Interviewer: Which surface does this 84-residue minibinder cover on its target, a STAS/SEC14 domain-containing protein from Chloroflexota?

The target is: MKSKWIEYKGKKIFYQDFSNNFFNDKAVIAELKEVQELILTQPENSTLVLSNFSNTEITSAVMPLLNESSKKTKSHIRKTAVVGVSGIKRTLGDLLSKITGQSLMYFNDENEAKDWLAQD

The starting binder is: SEDRDMLRRMRRNLKQQLRALRAGASPEELRRRAERYIDGADAIAAREGLSNDVYWILYVFKEALQAADIEFVEELIEIIDDLL

Backbone model:
Amino acid sequence: MKSKWIEYKGKKIFYQDFSNNFFNDKAVIAELKEVQELILTQPENSTLVLSNFSNTEITSAVMPLLNESSKKTKSHIRKTAVVGVSGIKRTLGDLLSKITGQSLMYFNDENEAKDWLAQD
Amino acid sequence: SEDRDMLRRMRRNLKQQLRALRAGASPEELRRRAERYIDGADAIAAREGLSNDVYWILYVFKEALQAADIEFVEELIEIIDDLL
């Protein structure tokens, strides 16, 4: 599993590393399953998540699985920051977070994402 | 293009769902409409090579239809309008 716990400014952040998979759906799906299983073991409303999709295409095979996983893990996650997503996907993500009341934010810069996660 | 045809279809279905929401349609009627629109869109997506962006919009389209939230539907229509 590429994903790992990191420490940043005294906060424990779960780094979901979906990066550099290009069009390899199997790698993304395998990582997602492991990440989901780990998050489900965490206490309610406890986990700070940084999700990185840099250099990874989110294909039609992956999108439904991401949504299903997000719904299953939502109650365990305190905040999610996302990097490596731009254009219309970021616009749609912002809409989803606004409407669902999720603490989910998109960033161009990984350090900005970590700073935001550490604020709480 | 196949992308634009799908976008126009989703926009049309979202507008229909919005009218039903505003008219106070029952949860069962809204669910039946959502299922029909989703099944139709999925059938096209299985046949057609759509761009990744349109597949993302299809994903959000399904969420909007299931959420029964007027603001969500309205904002998604505006996003699709900006693409057309």
């Amino acid at each position: 599993m590429k994903s790992k716990w990191i420490e940043y400014k005294g906060k424990k952040i779960f780094y979901q590393d979906f990066s550099n998979n290009f069009f390899n759906d199997k790698a993304v799906i395998a990582e997602l399953k492991e990440v989901q299983e780990l998050i489900l073991t965490q206490p309610e409303n406890s986990t700070l998540v940084l999700s990185n999709f840099s250099n990874t295409e989110i294909t039609s095979a992956v999108m439904p699985l991401l949504n299903e996983s997000s719904k299953k893990t939502k109650s365990h996650i305190r905040k999610t920051a996302v990097v490596g997503v731009s254009g219309i996907k970021r616009t749609l993500g912002d809409l989803l977070s606004k409407i669902t009341g999720q603490s989910l934010m998109y960033f161009n810069d990984e350090n900005e994402a970590k700073d935001w996660l550490a604020q709480d | 293009s196949e992308d634009r045809d799908m976008l126009r279809r989703m926009r049309r279905n979202l507008k229909q769902q919005l009218r039903a929401l505003r008219a106070g349609a029952s949860p069962e009627e809204l669910r039946r409409r959502a299922e029909r629109y989703i099944d139709g869109a999925d059938a096209i997506a299985a046949r057609e090579g759509l761009s990744n962006d349109v597949y993302w919009i299809l994903y959000v389209f399904k969420e909007a239809l299931q959420a029964a939230d007027i603001e969500f539907v309205e904002e998604l229509i505006e996003i699709i309008d900006d693409l057309l």

Designer: It covers a hydrophobic helical face formed by target I88, L92, L95, L96 and I99, the neighboring helix bearing M63 and N67, and the loop from E57 to S60. Target lysines K89, K71 and K98 border the patch, and the binder meets it with helices 3 and 4. All the structures here, and every gain, loss or lack of change, are computed rather than measured.

Interviewer: What does D53Q do in binder helix 3?

Designer: It is expected to enhance affinity, and this variant becomes the best design so far. Glutamine keeps the aspartate's contact with target I88 but gives up its salt bridge to K89, and binder N52 loses a hydrogen bond to that lysine. Meanwhile, binder V60, E63 and F72 gain contacts with target L95, I99 and K98, respectively. That broader packing may outweigh the polar losses.

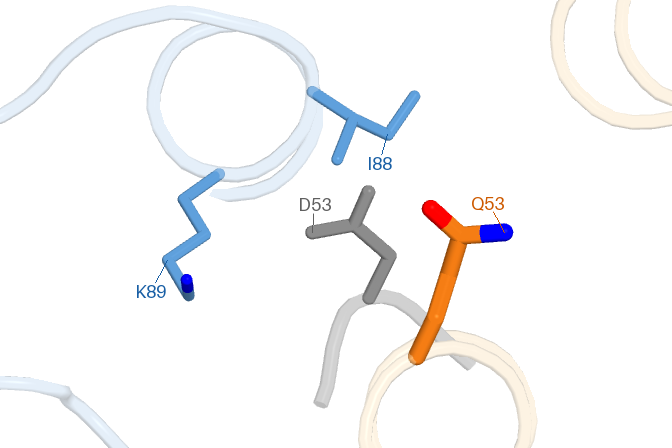
D53Q is shown beside target I88 and K89, with the old side chain gray, the new one orange and target residues blue. Dashes in these pictures mark polar contacts in a single prediction; the text follows the consensus of the predictions, so the two can differ.

Interviewer: With Q53 in place, what about Y59K/L76F?

Designer: The variant is predicted to bind far worse. Binder Y59, in helix 3, lies against target P64, N67 and L96 and hydrogen-bonds to N67, while L76, in helix 4, touches target L95. The variant has no reliable placement on the target. Losing the tyrosine ring or crowding in a phenylalanine could each be responsible.

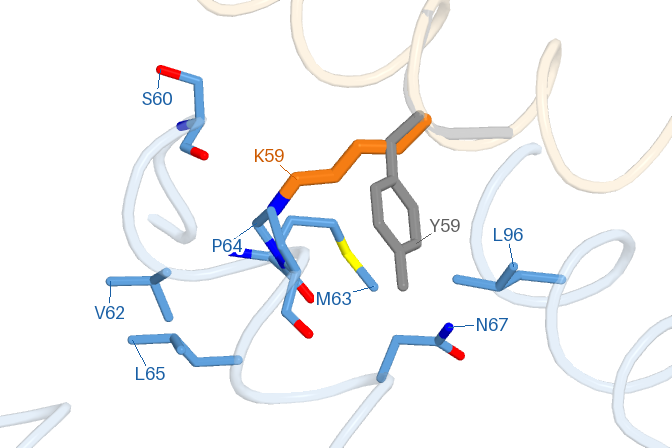
Y59K is shown with target residues including M63, P64, N67 and L96.

Interviewer: How does Y59Q/E75N fare?

Designer: It is far less likely to bind, by the model. Besides removing the tyrosine, it neutralizes binder E75, which rests on target L95 from helix 4 and forms a salt bridge with K98. The new amides can hydrogen-bond but supply neither a ring nor a charge. Their contacts are unknown because the binding arrangement is uncertain.

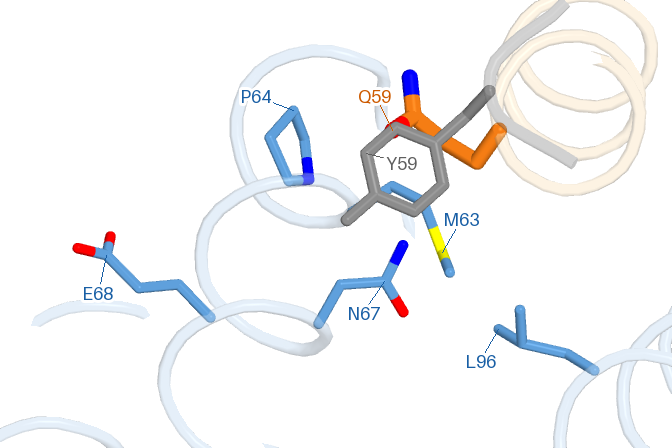
Y59Q is shown near target M63, P64, N67, E68 and L96.

Interviewer: And W56F/A64R, both in helix 3?

Designer: The pair is predicted to destabilize the complex greatly, with no dependable pose. Binder W56 nestles among target I58, M63, K89 and L92 and hydrogen-bonds to the I58 backbone. Phenylalanine is smaller and cannot make that bond. Binder A64 only grazes target I99, where a long, charged arginine may also fit poorly.

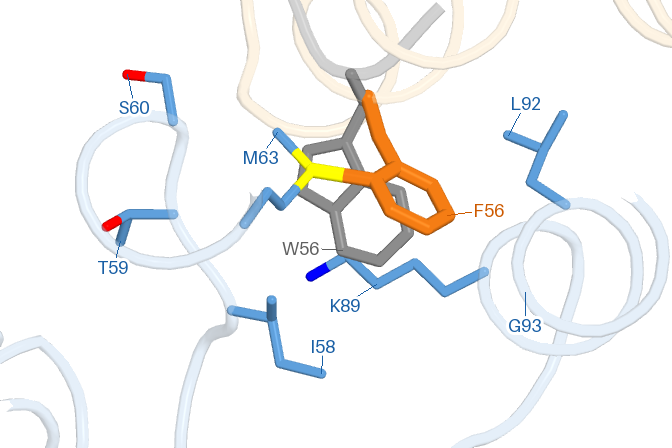
W56F is shown among target residues including I58, M63, K89 and L92.

Interviewer: What happens with R22K in helix 1?

Designer: It gives a poorer predicted binder. Neither side chain touches the target consistently. Elsewhere, binder V60 loses target L95 and F72 loses K98, while binder A67 and I79 gain target I99 and I88. These contacts don't clearly explain the result.

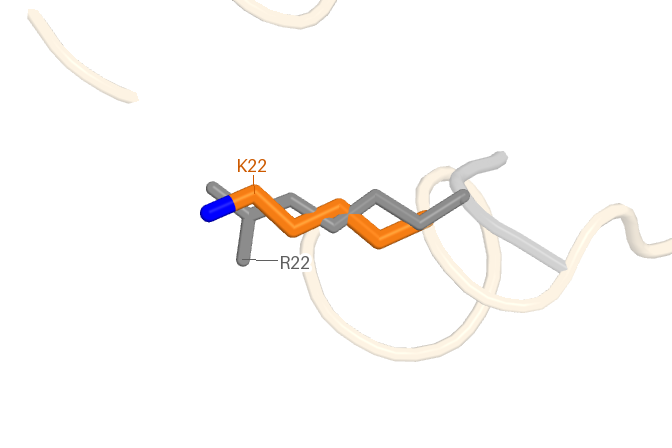
R22K is shown with no target residue close enough to draw.

Interviewer: What does Y59R do by itself?

Designer: It is expected to reduce affinity sharply. The binder adopts a different pose, and the arginine finds no lasting contact to replace those with target P64, N67 and L96. This isolates position 59 and suggests that a flexible, charged chain cannot stand in for tyrosine's flat ring and hydroxyl.

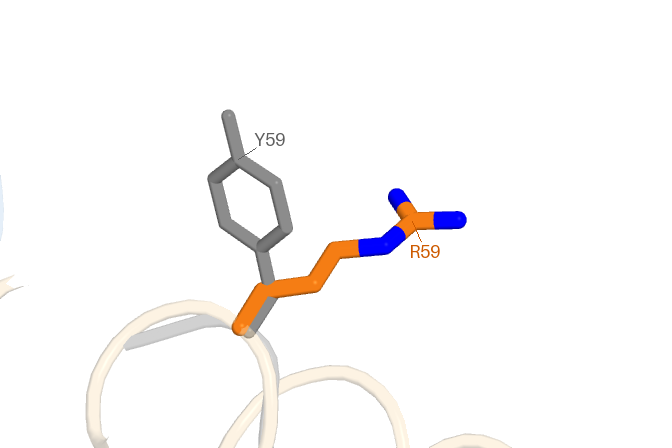
Y59R is shown with the two binders overlaid and no target residues drawn.

Interviewer: What about Y59Q/E75L?

Designer: That variant is a far poorer predicted binder and cannot be placed with confidence. Leucine could in principle suit target L95, but it cannot form the salt bridge to K98. Every variant lacking binder Y59 fares badly, so the missing tyrosine is a plausible cause, though E75L may contribute.

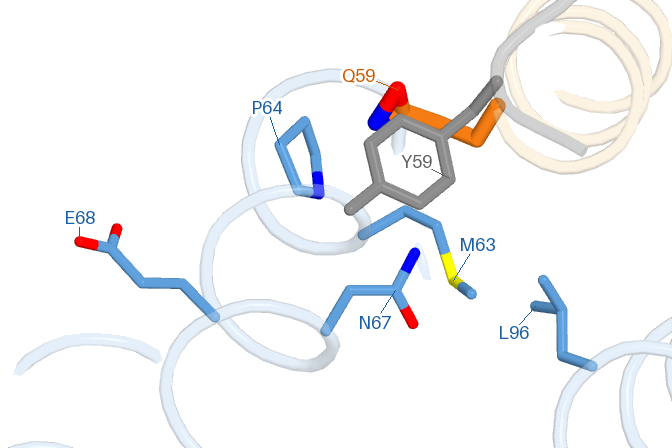
Y59Q is drawn alongside target M63, P64, N67, E68 and L96.

Interviewer: And E75F alone?

Designer: It is predicted to bind worse. The ring keeps contact with target L95 and adds T91, but the salt bridge to K98 disappears. At this edge of the patch, pairing with the lysine seems to be worth more than extra hydrophobic surface.

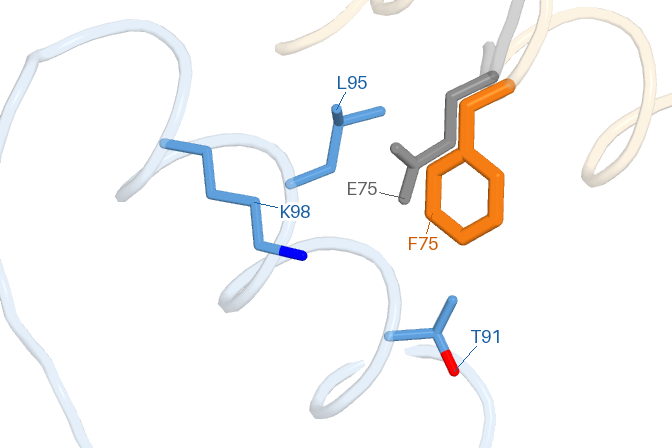
E75F is shown beside target T91, L95 and K98.

Interviewer: How does W56Y/E63Y compare?

Designer: By the model, it is much less likely to bind. Binder Y56 still meets target M63, K89 and L92 but loses I58, including the backbone hydrogen bond. Farther along helix 3, E63 has a salt bridge to target K71 and touches L96 and I99, whereas Y63 only hydrogen-bonds to K71. Binder I57, V60 and F72 also lose contacts, although I79 gains target I88. Either mutation could drive the decline.

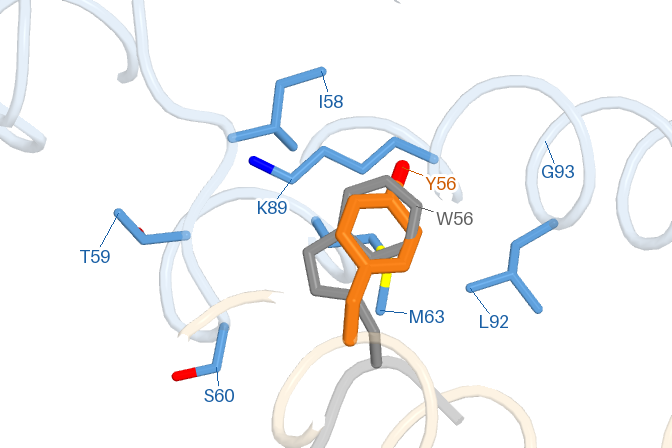
W56Y is shown with target residues including I58, M63, K89 and L92.

Interviewer: What comes of E63L/A67Y?

Designer: The pair is expected to reduce affinity. Binder L63 retains target I99 but loses L96 and the K71 salt bridge. Tyrosine at 67, also in helix 3, leans on target I99, which alanine hardly reaches. That gain apparently fails to cover the losses, which include binder V60 and F72 parting from target L95 and K98.

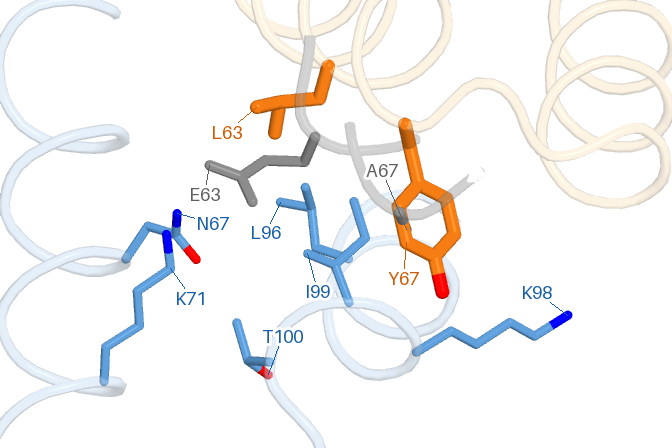
E63L/A67Y is shown near target residues including K71, L96, K98 and I99.

Interviewer: And with valine instead, as E63V/A67Y?

Designer: This is also predicted to bind worse, so the best design so far still carries only D53Q. Valine preserves contact with both target L96 and I99, and Y67 again reaches I99. The K71 salt bridge is absent, however, and binder I57, V60 and F72 lose contacts. The pattern suggests that the charge at 63 matters, but the shared A67Y could also be at fault.

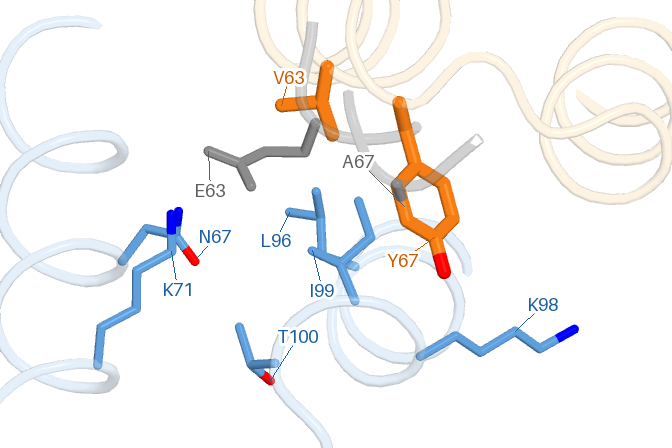
E63V/A67Y is shown near target residues including K71, L96, K98 and I99.

Interviewer: What does Y55K/F72H do?

Designer: It is predicted to stabilize the complex, and both mutations join Q53 in the best design so far. Binder K55, in helix 3, touches target S60 as the tyrosine does. H72, in helix 4, keeps phenylalanine's contacts with target L95, K98 and I99. Binder E63 also comes near the like-charged target E68, which would hardly help. More polar side chains may suit these margins, but the contacts leave the gain unexplained.

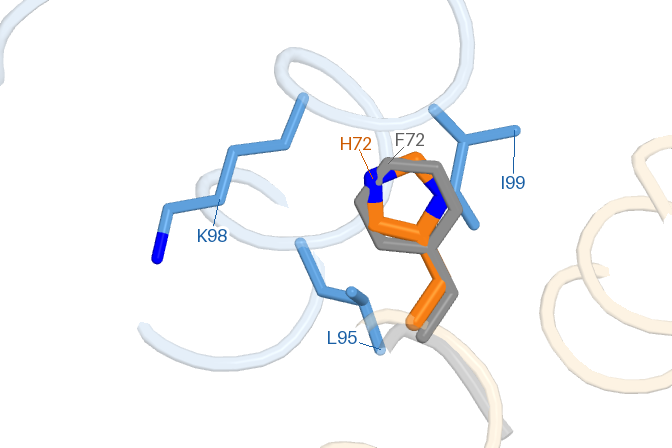
F72H is shown against target L95, K98 and I99.

Interviewer: From there, what about N52D/Q53D?

Designer: The variant is a far better predicted binder and becomes the best design so far. In helix 3, binder D52 keeps asparagine's contacts with target T59 and S60, including hydrogen bonds to the S60 side chain and backbone. It gains a salt bridge to target K89, while a hydrogen bond to E57 gives way to a close approach of like charges. The restored D53 only brushes target I88 and K89, whereas glutamine sits against I88. The new salt bridge plausibly outweighs these costs, though the two mutations aren't separated.

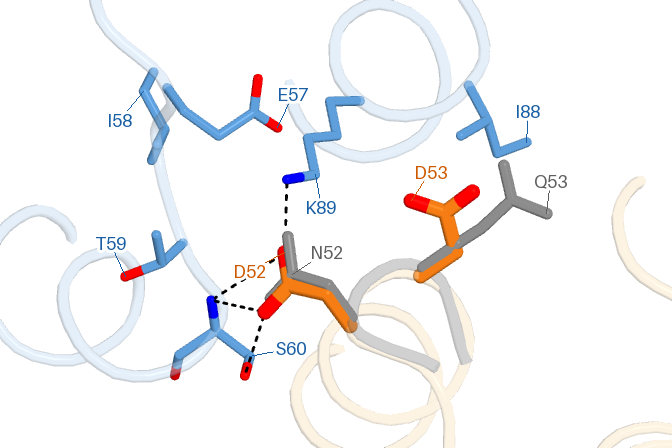
N52D/Q53D is shown with target residues including E57, T59, S60, I88 and K89.

Interviewer: With both aspartates carried forward, how does K55R/I70A do?

Designer: Predicted affinity is about the same, so neither mutation is kept. Arginine makes lighter contact with target S60 than lysine does. Binder position 70, in helix 4, has no persistent contact with the target as either isoleucine or alanine, which fits the lack of effect.

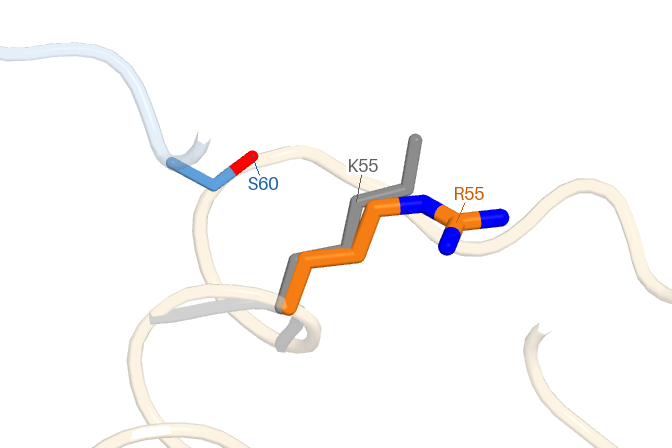
K55R is shown beside target S60.

Interviewer: And K55Y, restoring the starting residue?

Designer: It is predicted to bind about equally well, and K55 stays. The tyrosine only skims target S60, so position 55 appears tolerant. This hints that F72H accounts for the gain from Y55K/F72H, although positions 52 and 53 now differ too.

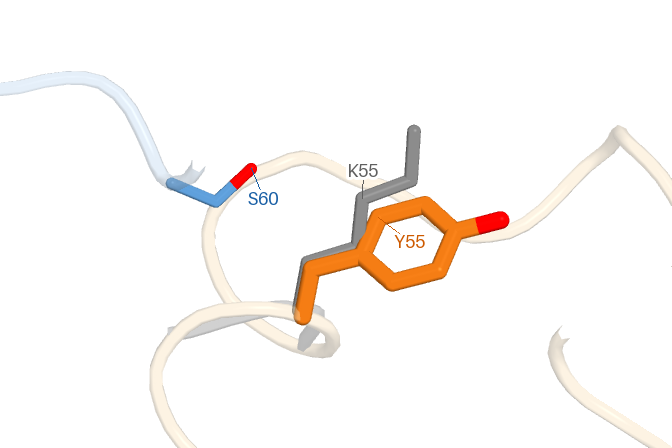
K55Y is shown beside target S60.

Interviewer: What about L76V/I79H in helix 4?

Designer: The pair is expected to reduce affinity greatly. Binder V76 still touches target L95, while H79 keeps L92 but loses T91. Binder V60 also loses target L92 and H72 loses L95, although W56 gains G93 and H72 gains a hydrogen bond to the K98 backbone. A shorter side chain next to a more polar one probably disturbs the fit against this hydrophobic face.

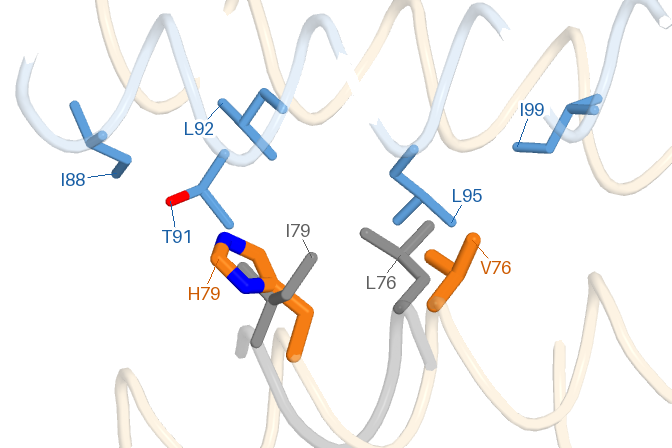
L76V/I79H is shown with target I88, T91, L92, L95 and I99.

Interviewer: Which design is best overall?

Designer: It is the one carrying N52D/Y55K/F72H, with position 53 back at its original aspartate. It is predicted to bind far better than the start, and its interface is modelled with confidence.

Its sequence is: SEDRDMLRRMRRNLKQQLRALRAGASPEELRRRAERYIDGADAIAAREGLSDDVKWILYVFKEALQAADIEHVEELIEIIDDLL

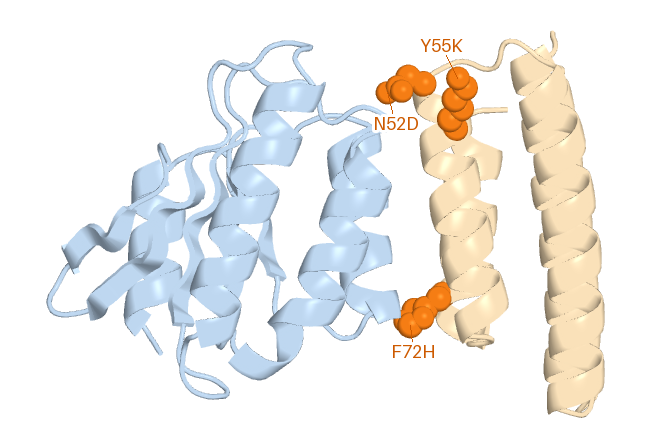
The final complex is shown with the target pale blue, the binder pale orange and side chains that differ from the start as orange spheres.

Interviewer: What does this target want from a binder?

Designer: The predictions favor two aromatic anchors on binder helix 3: tryptophan at 56, reaching target M63, L92 and the I58 backbone, and tyrosine at 59, against target P64, N67 and L96. Beside them, binder I57, V60, L76, I79 and L83 provide aliphatic cover for target I88, L92 and L95, though only 76 and 79 are varied, and only together.

Around that core, they favor acidic side chains at binder 52, 63 and 75, facing target K89, K71 and K98, respectively. Placement seems to matter, since the design improves when position 53 gives up its K89 salt bridge and again when 52 forms one. Histidine suits binder 72, and 55 accepts lysine, arginine or tyrosine.

They disfavor replacing either anchor, trading the salt bridges at 63 or 75 for hydrophobic contact, and making the aliphatic center of helix 4 smaller and more polar. Single mutations support that advice at 59 and 75, while the rest relies on paired changes.